Editing a minibinder against a bacterial universal stress protein

Target, a bacterial universal stress protein or one domain of it: MDDVRKILVPVDFSANSCKILALAASLANRFKAELAVVFVVQSFDDYSGFFVPHEPISQFEEEMIRNAEEKMQSFVQECLPAGTPVQTRVLTGDVAASIIEHAAQTGVDLIVIGTHGYRGLERVLFGSVAEKVIKRADCPVISINPYRS

Starting binder, 65 residues: PPARVLFLDSPEELLEILDRVARGEEPDLGPPEDPTPEDLRDRGVYIYGPAALERLLAAAARLRQ

The two are predicted to dock like this:
């Protein structure tokens, strides 16, 4: 990495994620870098125990993706000043692996990610995602604890 | 891979350090440390990856011109 040209921000649509996105936007402005925001819909490929009569699991994933895309648009609008250049993408799969693979595929130079979830139970899960991203990413990772500001 | 960890109390402190480096100032960095699992939970801002802090600071320094 010679310069910071593209910054990736994984989010969970919480107020804490909003703080993390705002910091990443400040970094992008300073480096004149592109800002990319992703949300990962966790895959349900281990649903052998769940029963949904006559409907494939893919219909639930499609609905979740559509809902996430709509939420992404409102989230970015709420968290960033109007007119802030930002690319958004909804991914599906394993959360950490999807973030890491997307970063490599799209030439991301910096990942900015939160260490804590954005409500009780989700706090623990998102922290585990951050640890995996830090250990496996091929680019620098900035990890932010939104509760210690 | 181990990384130099910058222990900051807030994201604003990170931005200030980058702004100082962009002005040509030398940042006051602590000694190199490897992060612990407790660091991920307890501290404000950490920078991870192969030479990540040095690469980020070098990128900020290039903004000077």
């Amino acid at each position: 990495m010679d310069d910071v040209r593209k910054i990736l921000v994984p989010v969970d649509f919480s107020a804490n994620s909003c703080k993390i996105l705002a910091l990443a936007a400040s970094l992008a402005n300073r480096f004149k870098a592109e800002l990319a925001v992703v949300f990962v819909v966790q895959s349900f490929d281990d649903y052998s125990g769940f029963f949904v009569p006559h409907e494939p699991i893919s219909q639930f994933e499609e609905e979740m993706i559509r809902n996430a895309e709509e939420k992404m648009q409102s989230f970015v609008q709420e968290c960033l000043p109007a007119g802030t250049p930002v690319q958004t993408r909804v991914l599906t799969g394993d959360v950490a692996a999807s973030i890491i693979e997307h970063a490599a595929q799209t030439g991301v130079d910096l990942i900015v990610i939160g260490t804590h979830g954005y409500r009780g139970l989700e706090r623990v899960l998102f922290g585990s995602v951050a640890e995996k991203v830090i250990k496996r990413a091929d680019c620098p990772v900035i990890s932010i604890n939104p509760y210690r500001s | 891979p181990p990384a130099r960890v910058l222990f900051l109390d807030s994201p604003e402190e990170l931005l200030e350090i980058l702004d100082r480096v962009a002005r040509g100032e030398e940042p006051d960095l602590g000694p190199p440390e490897d992060p612990t699992p407790e660091d991920l939970r307890d501290r404000g801002v950490y920078i991870y990856g192969p030479a990540a802090l040095e690469r980020l600071l070098a990128a900020a320094a290039r903004l000077r011109q």

The target site combines a helical face bearing L23, S26, L27, R30 and F31 with a strand running from V141 to N145, with I134 and P140 nearby. The starting binder lays its first and third helices against the helical face and pairs with the strand through backbone hydrogen bonds. All structures and binding outcomes described here are computed, and none is measured. Each variant edits the working design, the best binder so far.

1. What does L14M do in the binder's first helix? It is predicted to be neutral and is not kept. L14 only grazes target I142, whereas methionine packs against target L23, L27 and I142. The flexible side chain reaches more hydrophobic surface without a computed benefit.

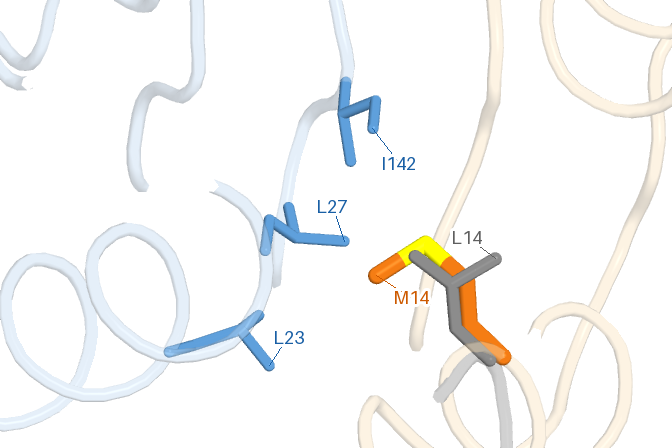
L14M beside target L23, L27 and I142, with the old side chain gray, the new one orange and target residues blue. Only one of the repeated predictions is pictured each time, with dashes for its possible hydrogen bonds; the description keeps to bonds found in a majority of the models.

2. How does L15Y/L18Y fare in the same helix? The calculation strongly disfavors it. Binder L15 normally nestles among target L23, S26, L27 and R30, and L18 meets target F31. The variant cannot be placed reliably. Tyrosine may be too bulky or polar at one or both positions.

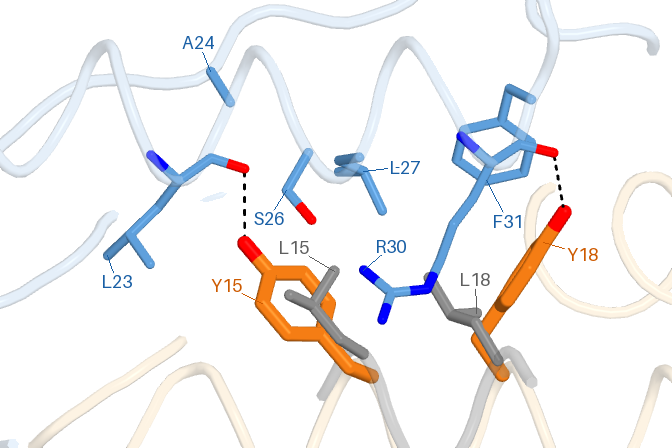
L15Y/L18Y with target L23, S26, L27, R30 and F31.

3. Does P11S, earlier in that helix, change the prediction? It comes out about level, so proline stays. Both side chains rest against target L23, suggesting that this contact does not require the proline ring.

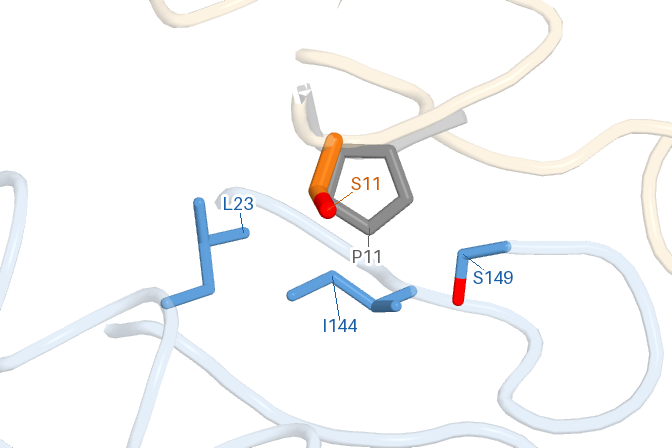
P11S with target L23, I144 and S149.

4. What follows from L40Y in the second helix? Expected binding is about the same, and leucine remains. Its glancing contacts with target T115, H116, I134 and S143 give way to tyrosine packing on I134, while binder L56 picks up target I142. These firmer contacts bring no evident advantage.

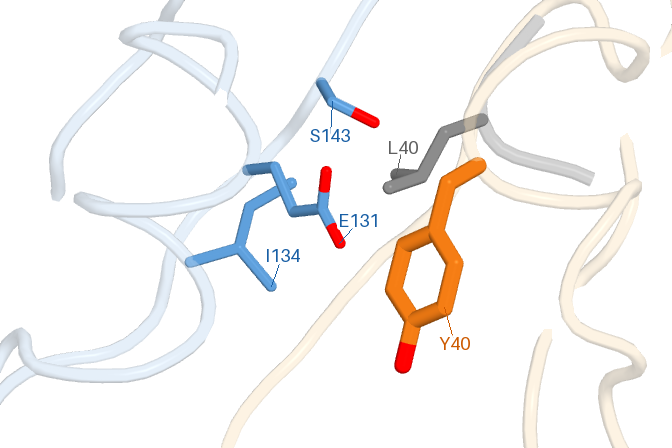
L40Y with target E131, I134 and S143.

5. Where does A52W/A59I, in the third helix, leave the design? It comes out behind in the prediction. Binder A52 sits against target P140 and A59 against target F31, but the variant has no dependable pose. Larger side chains may crowd these close approaches, though neither edit is tested alone.

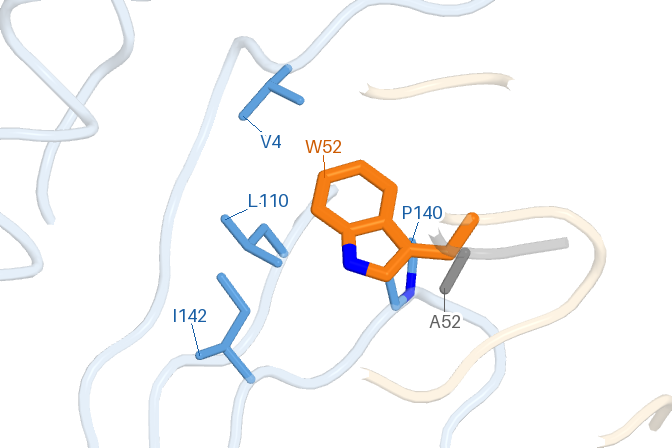
A52W with target V4, L110, P140 and I142.

6. What about L14Y/R55K, spanning the first and third helices? This variant is expected to be a weaker binder. Originally, binder L14 brushes target I142, and R55 brushes target M1 and P140. Those light contacts do not explain the setback, and the new placement is too uncertain to interpret.

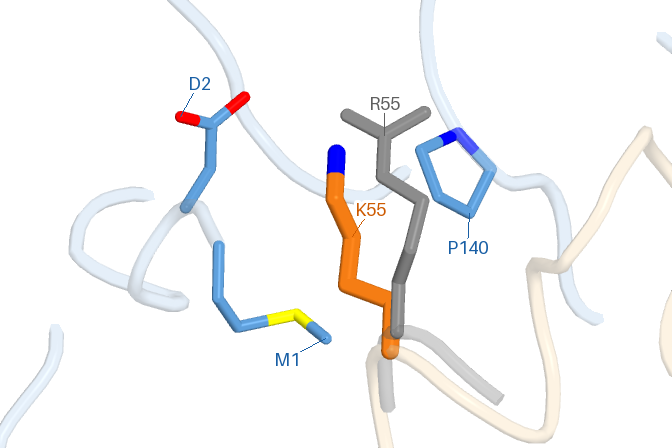
R55K with target M1, D2 and P140.

7. How does the calculation treat P1D/D42A, at the binder's N terminus and second helix? It shows no real preference, and neither edit is retained. Position 1 makes no lasting target contact with either residue. Alanine gives up the faint contacts of D42 with target N145 and R148, which therefore seem dispensable.

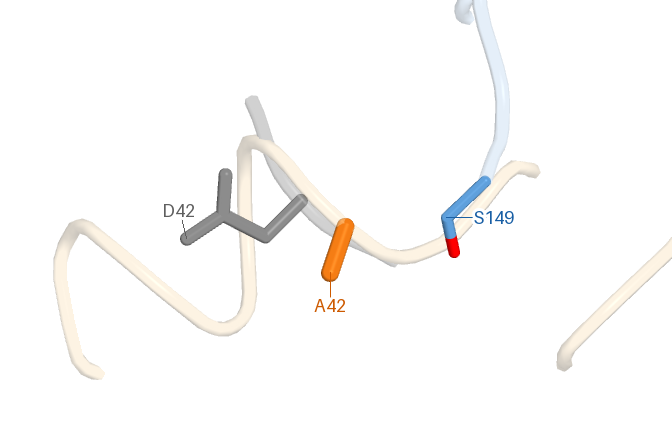
D42A near target S149, with the old binder laid onto the new pose.

8. What happens with D42L alone? The prediction is essentially unchanged, so aspartate stays. Leucine forms a hydrogen bond to target N145, but through its backbone, and its hydrophobic side chain finds no steady packing.

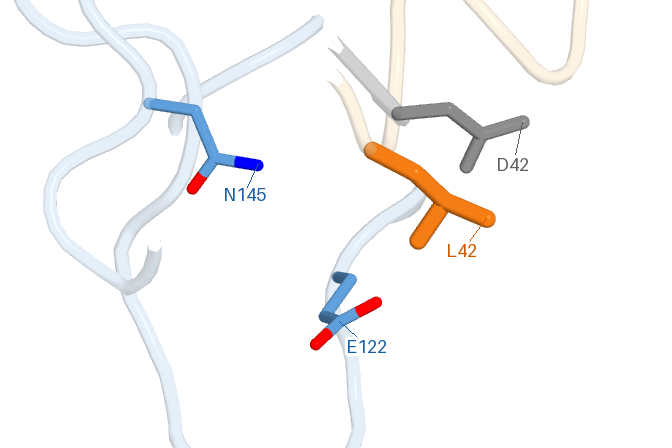
D42L with target E122 and N145.

9. And with the small, polar side chain of D42T? This edit is also predicted to be neutral and is set aside. The threonine backbone hydrogen-bonds to target R148. With aspartate, alanine, leucine and threonine faring alike, side-chain identity appears to matter little here.

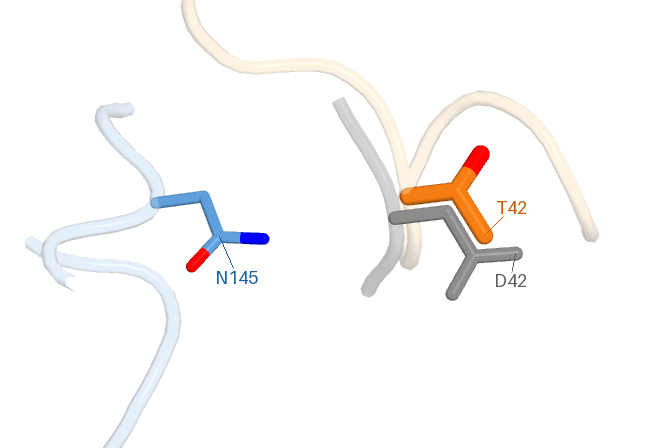
D42T with target N145.

10. What is the effect of L18Q in the first helix? It is predicted to be severely deleterious. Leucine packs against target F31, and with glutamine no reliable complex emerges. A polar amide is probably a poor partner for that aromatic ring. Together with the earlier tyrosine pair, this suggests a need for a nonpolar side chain of about leucine's size.

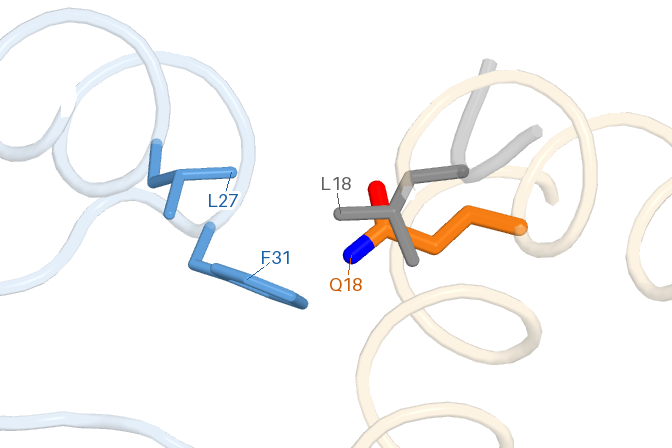
L18Q with target L27 and F31.

11. How does A59F play out in the third helix? The calculation disfavors it. Phenylalanine keeps alanine's contact with target F31 and adds target D3 and V4, while binder S10 reaches target S149. However, binder L18 and A60 lose their packing on target F31, as does binder D19 on target R30. The large ring seems to gain its contacts by displacing its neighbors.

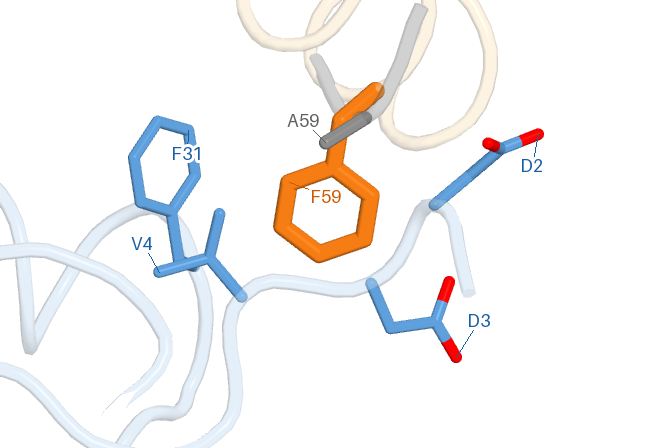
A59F with target D2, D3, V4 and F31.

12. What comes of P1F/D19Q, at the N terminus and first helix? Weaker binding is expected. Glutamine still lies against target R30 but cannot form aspartate's salt bridge, and binder G44 loses its backbone bond to target N145. New packing appears between binder F1 and target I134 and K135, binder R62 and target D2, and binder L63 and target R30. The lost charge pair is a plausible cause, although D19Q is not isolated.

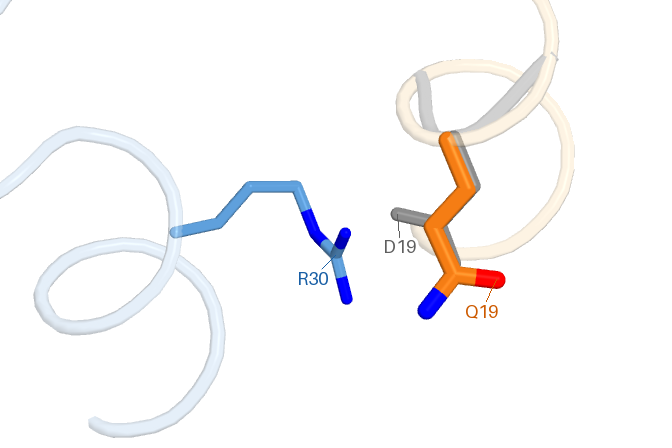
D19Q with target R30.

13. What does G44A do in the binder's strand? It comes out ahead in the prediction and becomes the working design. Glycine's backbone bond to target N145 disappears, and alanine only skims target S143. Elsewhere, binder P11 gains packing on target I144, and binder R55 hydrogen-bonds to the backbone of target M1. The local contacts do not explain the gain; alanine may help by restricting the strand's flexibility.

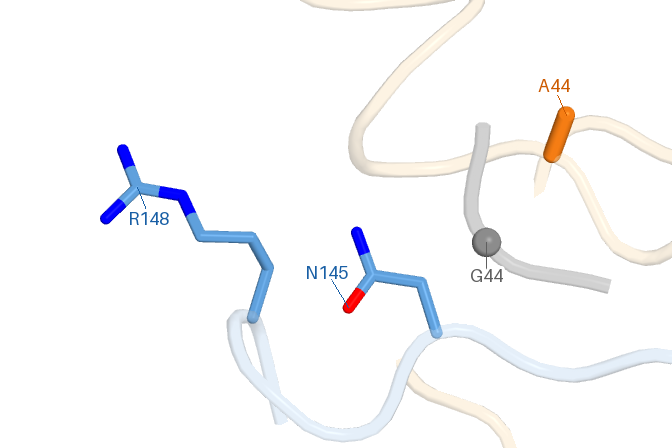
G44A with target N145 and R148.

14. With A44 in place, how does L63A fare in the third helix? It falls behind in the prediction and is dropped. Leucine packs on target F31, whereas alanine only grazes target R30. Binder A44 recovers the backbone bond to target N145, but this apparently cannot offset the lost hydrophobic cover.

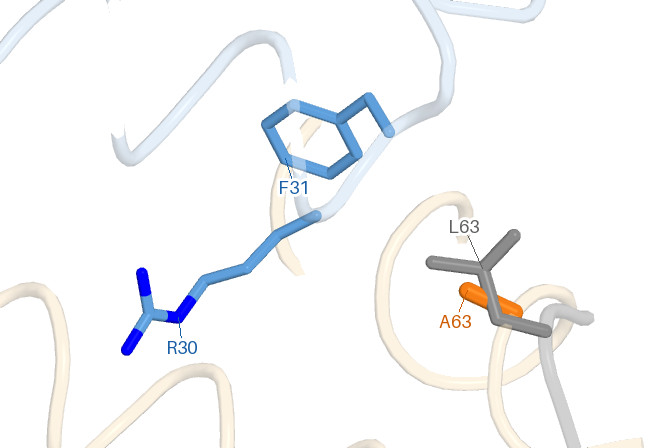
L63A with target R30 and F31.

15. What results from L15Q/A60V, in the first and third helices? The variant is expected to be a much weaker binder, and its placement is unresolved. Glutamine puts an amide where L15 fits among target L23, S26, L27 and R30, while valine adds bulk where A60 meets target F31. Either or both could be responsible.

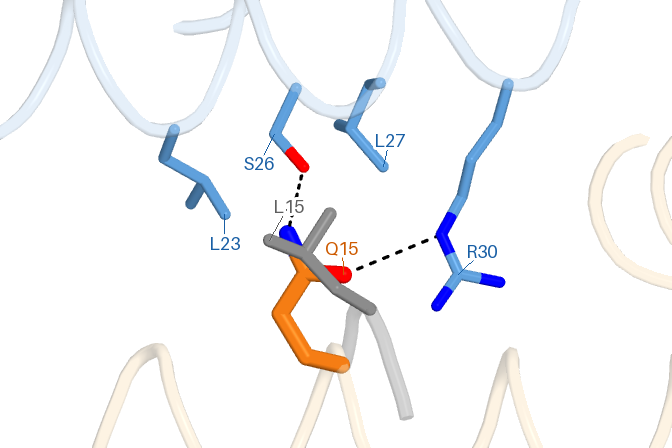
L15Q with target L23, S26, L27 and R30.

16. How does A22M/Y48N, in the first helix and the loop after the strand, compare? The calculation favors it, and both edits are kept. A22 has no steady target contact, but methionine reaches target R30 and F31. Y48 packs on target I134, V141 and S143. Asparagine trades S143 for target P140, preserves the backbone pairing with V141, and adds hydrogen bonds to the backbones of I134 and V141. Binder L14 now packs on target I142, and binder A44 bonds to target N145 and rests on R148. Binder P11, R55 and L56 lose their respective contacts with target I144, M1 and F31. Added nonpolar cover and new hydrogen bonds may both contribute, but their shares cannot be separated.

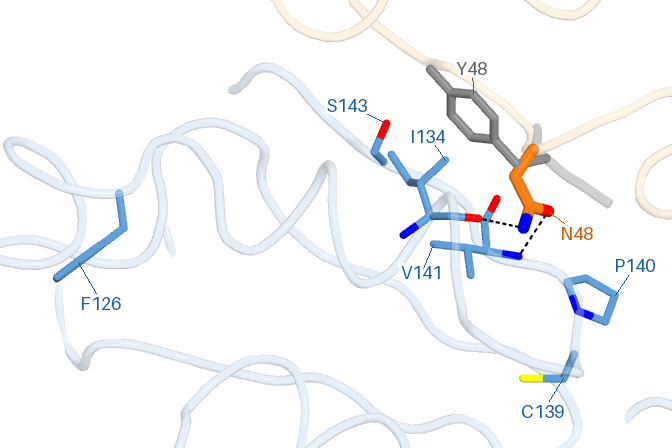
Y48N with target I134, P140, V141 and S143.

The best design overall carries A22M/G44A/Y48N and comes out far ahead of the start in the prediction: PPARVLFLDSPEELLEILDRVMRGEEPDLGPPEDPTPEDLRDRAVYINGPAALERLLAAAARLRQ

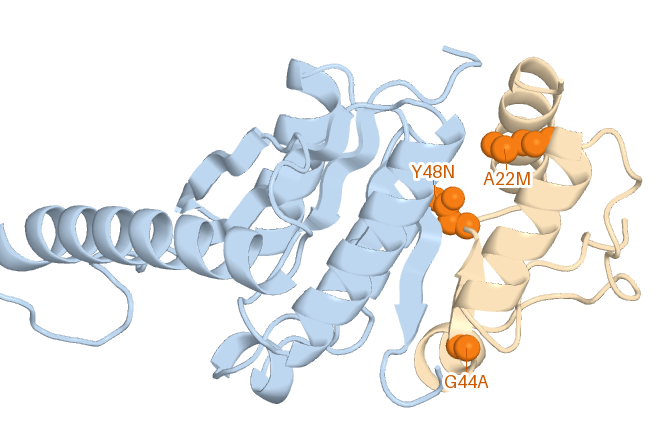
The whole final complex, with the target pale blue, the binder pale orange and the side chains changed by A22M/G44A/Y48N as orange spheres.

The predictions favor a binder that covers the target's helical face with well-fitted nonpolar side chains: leucine at binder 15 against target L23 and L27, and leucines at binder 18 and 63 around target F31. Methionine at binder 22 extends this patch, though it is supported only together with N48. At the rim, the favored design keeps salt bridges from binder D19 to target R30 and from binder R62 to target D3.

Along the target strand, the predictions favor backbone pairing through binder 44, 46 and 48, with alanine at 44 and, in the best design, asparagine at 48. Binder 42 tolerates varied chemistry. The changes to avoid, by these calculations, are a polar residue at binder 18, a shortened side chain at 63 and a bulky one at 59. Paired edits suggest, less firmly, keeping binder 52 and 60 small, 15 aliphatic and 19 acidic.